# Design review: a minibinder for a NUDIX-family hydrolase

The starting design was an 84-residue minibinder that lay against a predicted NUDIX-family NTP pyrophosphohydrolase from Betaproteobacteria.

Target sequence: MTANKLSCGLLVINERAELLLGHSTGSGHWDLPKGLIDEGEDPATCALREAREEFGLEFTPDRLVDLGRCAYYRGKDLHLFAVGTTSTETRPELCRCTSYFAHYSTGRQVPEVDGFAWIGDAQLPSVLAHSMRRLLLDKGLLAHARTLATSHEVSSPTC

Starting design: QVYYPDPEIQAQYDAQGGEAFVKARKAEVMRELFEAAYRVLDDPEAREGYSEAVVERILDWLREDFSDEEQEEVVARLEEYLAQ

Backbone model:
């Protein structure tokens, strides 16, 4: 019996409630920065490392809101964190991927992520993978994350 | 607005009206992914050109992207292939 694989990632959310996504090269979907946890790595460190490697993002751990570990599909779990940001602080035109793999049809080394955008509710259902759409939209994790990311940003001043 | 660091891809996106380019590319890629999976499963000579790591990536994308009955069958067959 083997435990489920675990990937960790960031839901990066701006002031318009848009989600920062990248196109996974060679796939049909856009995705948040995520990847498999390394041996001995904690989930927050993994999520920040993947965000740096795949999107060129440099958030500090204090920015993260822990959303917990959940089932993603058979044999795989996700541990996700939310980060509240702004469209001026975090800009897709500055995102870069430094993680590469061999494309299955050409054999060439290509970046894992080859495009970046802020994606809002009108386009999210059509660009997300089926499994991610189920998790974020059908099961409501994104709405929950939006609430927590906003509360994390402002919870102190309203006391 | 989508941003592609590769200027050739960016130029294609700009020329094709943005959203239309994204949709057309998704359909093309999904078809290519299925074709690769079938080559691994059904073509002994072609499968020699696919490393285990590449097959695992194809499987992961199929598991993420597909919900119809044909897609589920291909995933199950790839799982069995990798378990050998």
């Amino acid at each position: 019996m083997t435990a489920n694989k675990l990937s960790c990632g960031l839901l990066v959310i701006n002031e318009r409630a848009e989600l920062l996504l990248g196109h996974s090269t060679g796939s049909g979907h856009w995705d948040l920065p995520k990847g498999l946890i390394d041996e001995g790595e904690d989930p927050a460190t993994c999520a920040l490392r993947e965000a740096r490697e795949e999107f060129g993002l440099e958030f500090t751990p204090d920015r993260l809101v822990d959303l917990g570990r959940c089932a993603y599909y058979r044999g795989k779990d996700l541990h996700l964190f939310a980060v509240g940001t702004t469209s001026t602080e975090t800009r897709p035109e500055l995102c870069r991927c430094t993680s590469y793999f061999a494309h299955y049809s050409t054999g060439r080394q290509v970046p894992e992520v080859d495009g970046f955008a802020w994606i809002g509710d009108a386009q999210l259902p059509s660009v997300l993978a089926h499994s991610m759409r189920r998790l974020l939209l059908d099961k409501g994790l994104l709405a929950h994350a939006r609430t927590l990311a906003t509360s994390h940003e402002v919870s102190s001043p309203t006391c | 607005q989508v941003y592609y660091p590769d200027p050739e891809i960016q130029a294609q996106y700009d020329a094709q009206g943005g959203e239309a380019f994204v949709k057309a590319r998704k359909a093309e890629v999904m078809r290519e992914l299925f074709e690769a999976a079938y080559r691994v499963l059904d073509d002994p000579e072609a499968r020699e050109g696919y490393s285990e790591a590449v097959v695992e990536r194809i499987l992961d994308w199929l598991r993420e992207d597909f919900s119809d009955e044909e897609q589920e069958e291909v995933v199950a067959r790839l799982e069995e292939y990798l378990a050998q």

The binder's N-terminal loop rested on target Trp30 and paired backbones with target Phe116. Helices 2 and 4 covered the target's Thr25–His29 loop and surrounded its Tyr104, while binder Glu64 reached target Lys34 and Tyr72.

All structures and outcomes came from computation, not experiment. Residues are the binder's unless marked as the target's.

## Round 1

Arg25 to Ala, Glu64 to Met, Asp65 to Pro and Phe66 to Leu made predicted binding far weaker. The variant could not be placed reliably. Removing Glu64's salt bridge to target Lys34 and putting proline in helix 4 were plausible causes, though neither was isolated.

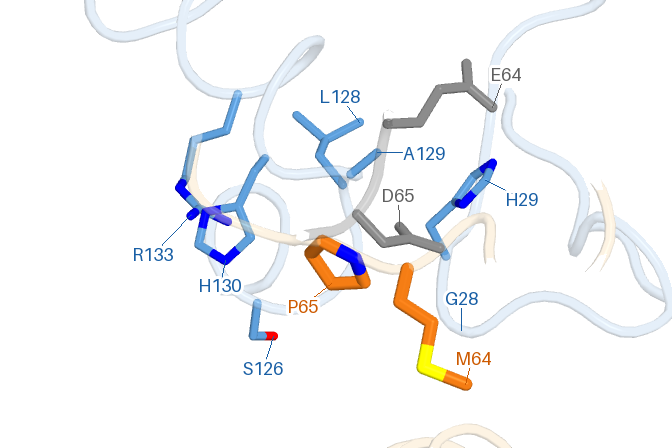
Glu64 to Met and Asp65 to Pro are overlaid on the earlier pose (old side chains gray, new orange), with target residues including His29 and His130 in blue. In every panel, a dashed line is a polar contact in that particular model; the text follows the consensus of the predictions, so the two can differ.

## Round 2

Val2 to Trp and Ile9 to Lys left predicted binding about level. Trp2 spread beyond target Trp30 to target Ala117, Ile119, Gln123 and Val127, and Lys9 formed a salt bridge with target Asp114. The extra contacts brought no evident benefit, and neither swap was kept.

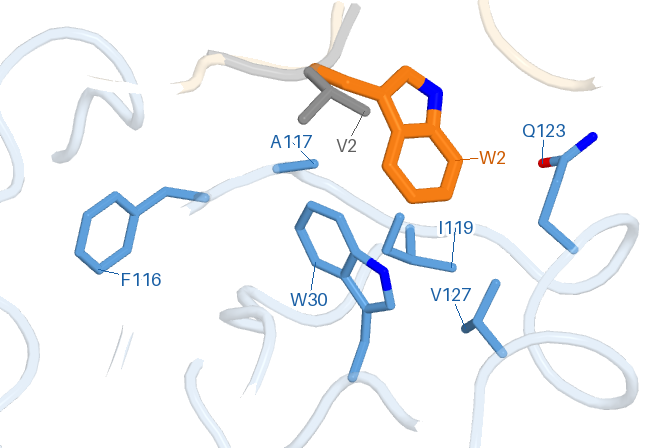
Val2 to Trp is shown with target Trp30, Ile119 and Val127.

## Round 3

With Tyr3 to Asp, Lys26 to Tyr, Arg57 to His and Glu64 to His, the variant underperformed in silico. Position 3 lost its backbone pairing with target Phe116, Tyr26 found no stable partner, and the salt bridges to target Glu112 and Lys34 disappeared. The binder shifted, perhaps because several anchors went at once.

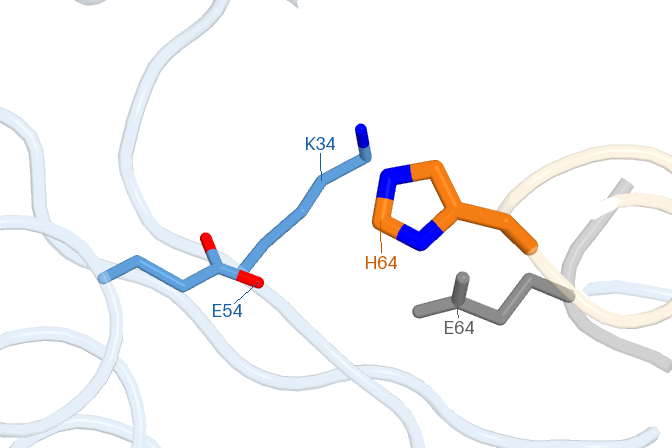
Glu64 to His is shown with target Lys34 and Glu54.

## Round 4

Trp61 to Phe outperformed the start in silico and became the working design. The smaller ring, on helix 4, stayed against target Gly26, Ser27 and Tyr104 but left target Thr25 and Phe101 in this model. Arg63's hydrogen bond to target Ser131 also went. Since contacts were only lost, the gain may have reflected an easier fit against the target loop.

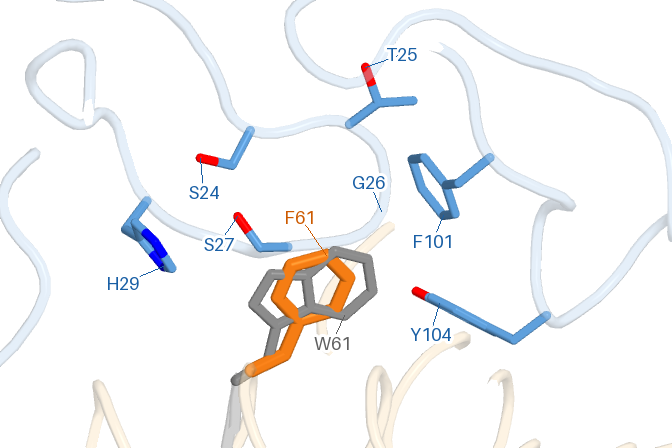
Trp61 to Phe appears with target Gly26, Ser27, Phe101 and Tyr104.

## Round 5

Tyr3 to His, Ile9 to Leu, Val29 to Glu and Arg63 to Gln were together expected to enhance affinity, and all were carried forward. On helix 2, Val29 had simply leaned on target Gly26 and Ser27, whereas Glu29 hydrogen-bonded to target His23 and the backbone of target Gly26 and Gly28. Carboxylates suit exposed backbone amides, making this a plausible but unproven contributor.

Leu9 also met target Asp114, and Arg25 gained a hydrogen bond to target His23. His3 and Gln63 preserved their predecessors' contacts.

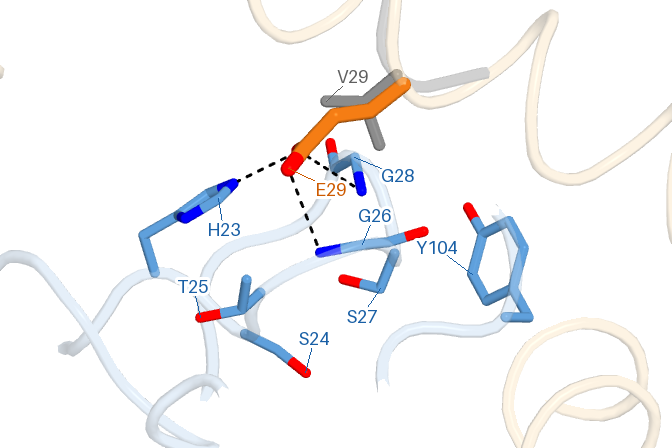
Val29 to Glu is shown with target His23, Gly26 and Gly28.

## Round 6

Glu32 to Val and Leu33 to Gln greatly underperformed the working design in silico. Leu33 had nestled against target Ser27 and Tyr104, which Gln33 only grazed, and Glu29 lost its bond to target Gly26. Val32 gained contact with target Tyr104 but apparently could not replace leucine's hydrophobic fit.

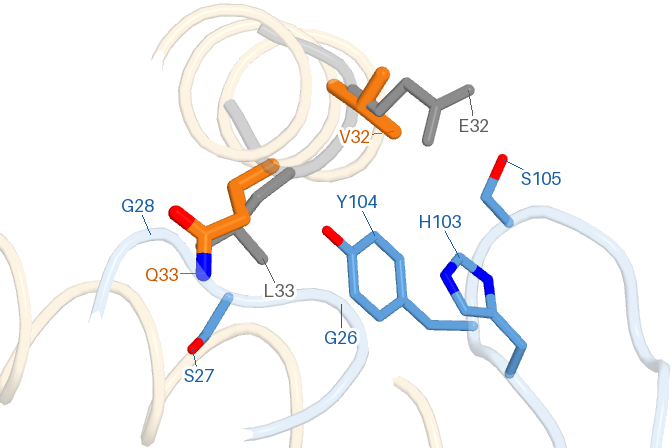
Leu33 to Gln and Glu32 to Val appear with target Ser27 and Tyr104.

## Round 7

Arg25 to Ala, Glu29 to Pro, Leu33 to Lys and Arg57 to Trp were expected to reduce affinity sharply. No dependable binding mode emerged. The swaps removed the arginines paired with target Asp114 and Glu112, and proline may have distorted helix 2.

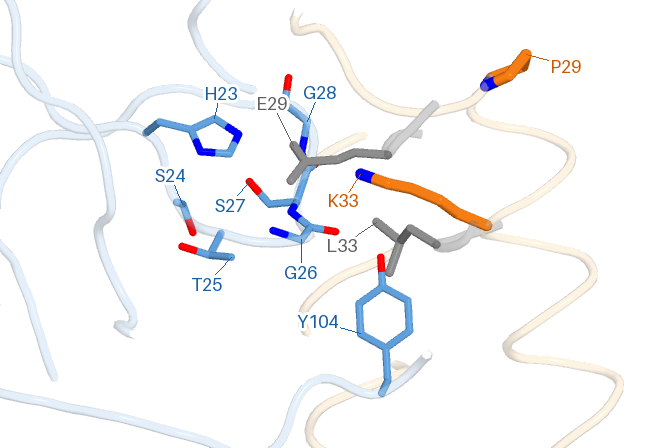
Glu29 to Pro and Leu33 to Lys are overlaid on the earlier pose beside target His23 and Tyr104.

## Round 8

Val2 to Ile and Arg57 to Lys made little difference in silico and were not adopted. Both conserved the chemistry: Ile2 stayed on target Trp30 and added target Ala117, while Lys57 still lay against target Phe101 and paired with target Glu112.

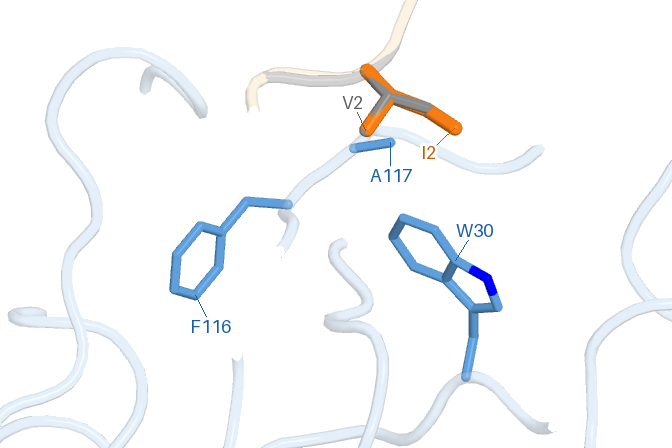
Val2 to Ile is shown with target Trp30, Phe116 and Ala117.

## Round 9

After Lys26 to Arg, Glu32 to Gly, Asp68 to Glu and Glu70 to Phe, predicted binding was weaker. Arg26 bonded to the backbone of target Gly28 and Val127 instead of target Ser126, and positions 68 and 70 both released target Arg74. Those losses, or glycine's flexibility in helix 2, could have been responsible.

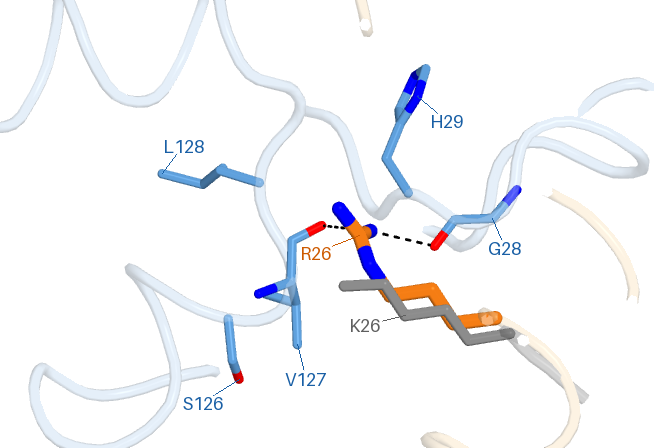
Lys26 to Arg appears with target Gly28, Ser126 and Val127.

## Round 10

Ser67 to Asp left expected affinity essentially unchanged, so serine stayed. Aspartate settled against target His130, which serine had only brushed, suggesting that closer contact from this loop position mattered little.

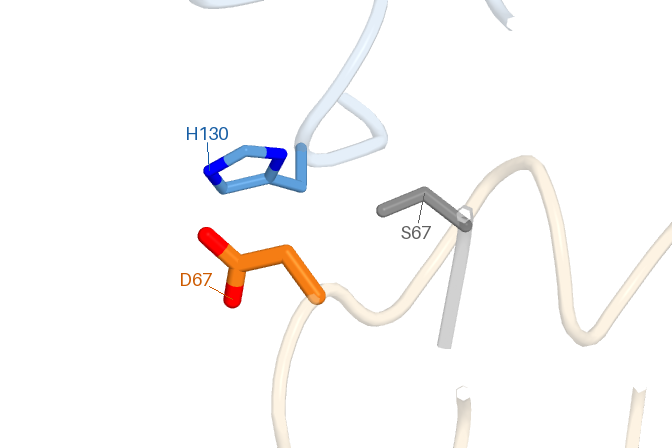
Ser67 to Asp is shown with target His130.

## Round 11

His3 to Ile, Gln63 to Tyr, Glu64 to Thr and Ser67 to Glu roughly matched the working design in silico and were not kept. Positions 3 and 63 held their contacts, and Glu67 hydrogen-bonded to target His130. Thr64 gave up target Lys34 and Tyr72, but bonded to target His29 and removed a negative charge near target Asp31. These effects may have cancelled.

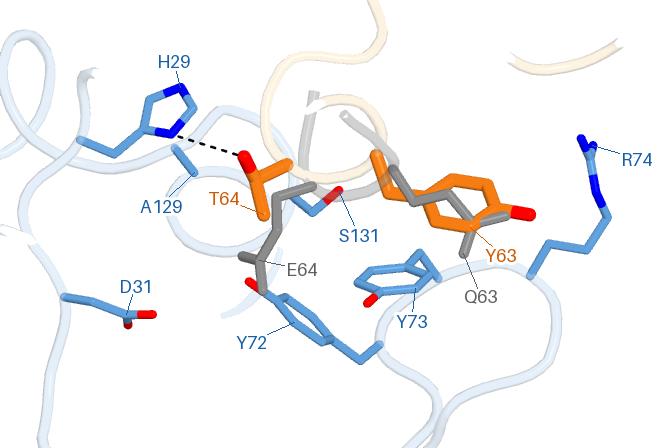
Glu64 to Thr and Gln63 to Tyr appear with target His29, Asp31, Tyr72 and Tyr73.

## Round 12

With Gln71 to Glu and Ala76 to Arg, predicted binding was stronger, and both swaps joined the working design. Neither helix 5 position touched the target consistently, before or after. Small changes appeared elsewhere, including a hydrogen bond from Glu29's backbone to target Tyr104, but the contacts offered no direct explanation.

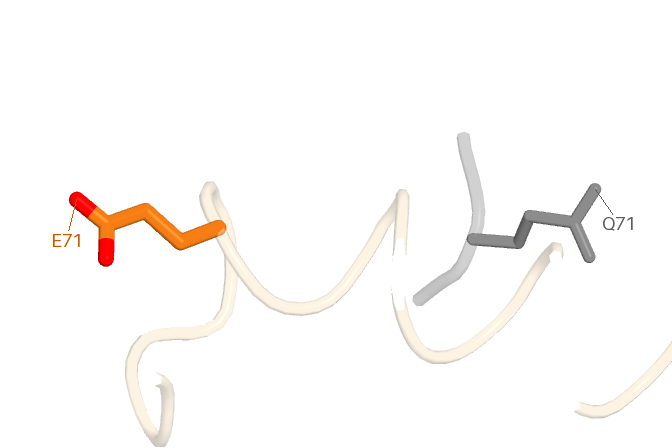
Gln71 to Glu is shown, with no target residue near enough to draw.

## Round 13

Lys26 to Val, Tyr50 to Phe, Phe61 to Tyr and Asp65 to Glu were expected to reduce affinity. Val26 could not keep lysine's bond to target Ser126. Tyr61 bonded to the backbone of target Thr25 but left target Phe101 and Tyr104, both touched by Phe61 in the working design. Glu65 traded target Ala129 and His130 for target His29. The new polar contacts apparently did not repay the losses.

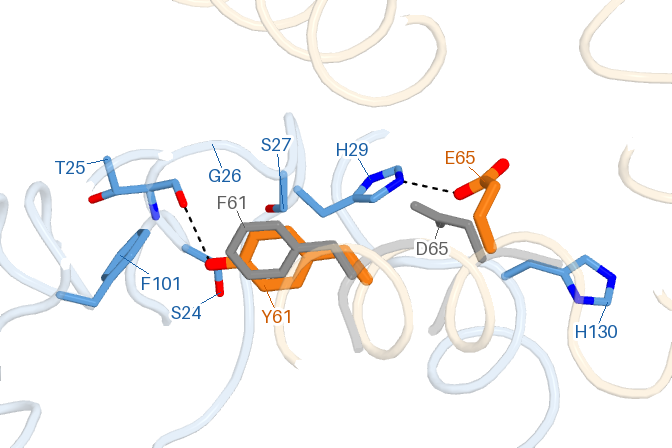
Phe61 to Tyr and Asp65 to Glu appear with target Thr25, His29 and Phe101.

## Round 14

The variant carrying Gln1 to Ile, Arg25 to Phe, Glu32 to Asp and Leu33 to Met underperformed severely in silico. Phe25 still touched target His23 but lost arginine's hydrogen bond there and its salt bridge to target Asp114. Glu29 now sat near that acid and left target Gly28, suggesting that Arg25 had offset the neighbouring negative charges. Met33 remained on target Tyr104.

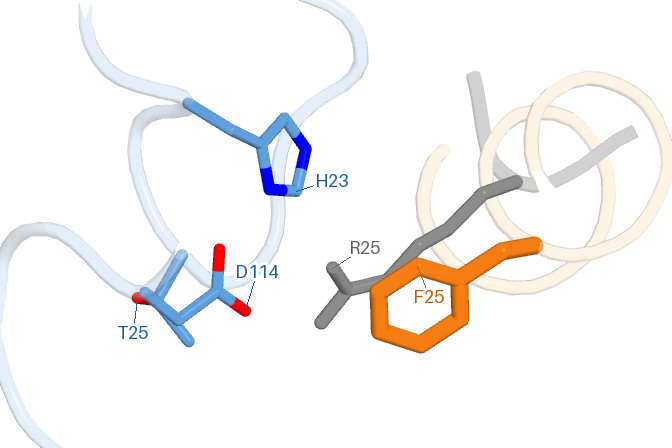
Arg25 to Phe is shown with target His23, Thr25 and Asp114.

## Round 15

Leu9 to Ala, Glu29 to Ser, Leu33 to Ala and Phe61 to Ala gave much weaker predicted binding. Ala9 fell short of target Asp114, Ser29 lacked glutamate's bonds to target His23, Gly26 and Gly28, and Ala61 retained only target Ser27. Although Ala33 still met target Tyr104, the shorter side chains probably left the interface underfilled.

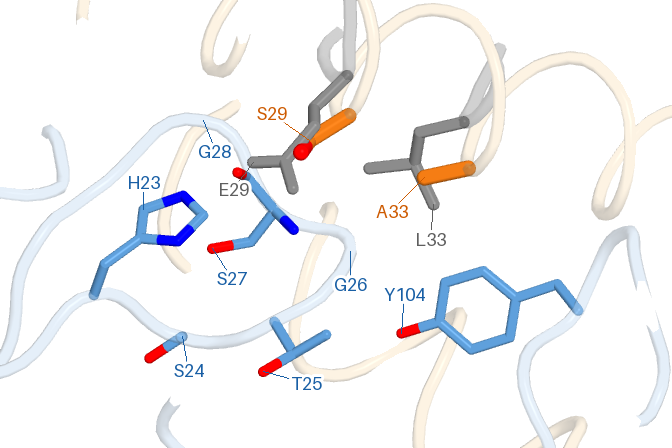
Glu29 to Ser and Leu33 to Ala appear with target Gly26, Ser27 and Tyr104.

## Round 16

Leu9 to Val, Glu32 to Phe, Leu33 to Phe and Asp65 to Glu together underperformed in silico. Phe32 and Phe33 lay against target Ser105 and Tyr104, respectively, and Glu65 bonded to target His29. However, Val9 no longer reached target Asp114, and Arg57 lost its salt bridge to target Glu112. The added bulk may have disturbed the fit.

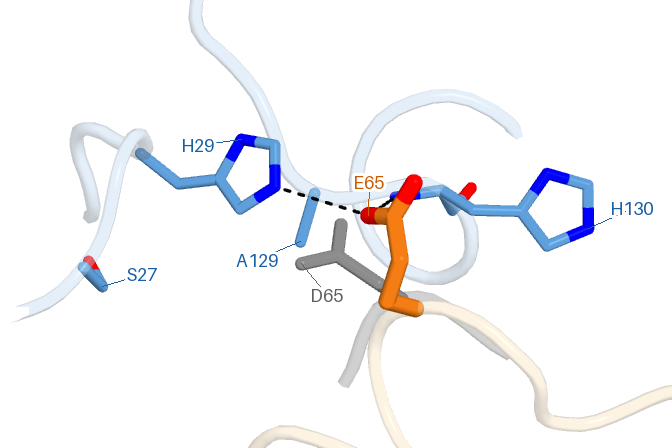
Asp65 to Glu is shown with target His29, Ala129 and His130.

## The resulting design

The working design from round 12 was the best overall, with far stronger predicted binding than the start and a confidently modelled interface. It carried Tyr3 to His, Ile9 to Leu, Val29 to Glu, Trp61 to Phe, Arg63 to Gln, Gln71 to Glu and Ala76 to Arg.

Final design: QVHYPDPELQAQYDAQGGEAFVKARKAEEMRELFEAAYRVLDDPEAREGYSEAVVERILDFLQEDFSDEEEEEVVRRLEEYLAQ

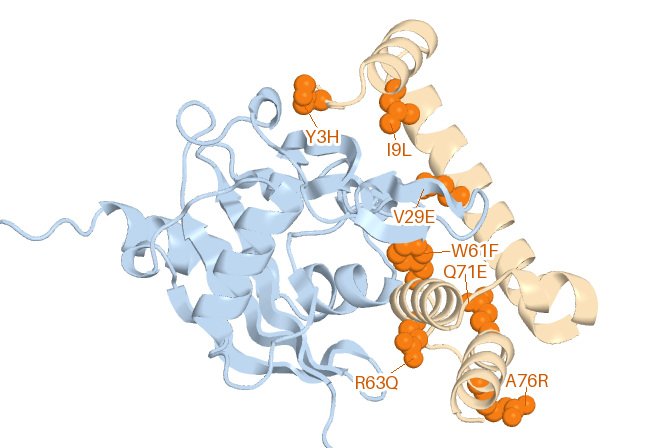
The final complex shows the target in pale blue and the binder in pale orange, with changed side chains as orange spheres.

## What this target wants

The predictions favored hydrophobic cover for target Tyr104, from Leu33 and Phe61, beside a polar network in which Glu29 bonded to the target's Gly26–Gly28 backbone and Arg25 engaged target His23 and Asp114. Of these preferences, only phenylalanine over tryptophan at 61 was isolated.

Around that core, the favored designs kept backbone pairing from position 3 to target Phe116, Lys26 against target Ser126, a positive side chain at 57 for target Glu112, and aspartate at 65. Positions 2, 63 and 67 tolerated variety, as did 64 when threonine preserved its backbone bonding. The Glu71 and Arg76 pair helped without direct contact.

Subject to the caveat that the swaps came in groups, the predictions argued against replacing Leu33 or Arg25, putting proline in the contacting helices, shrinking the central side chains, and removing several salt bridges at once.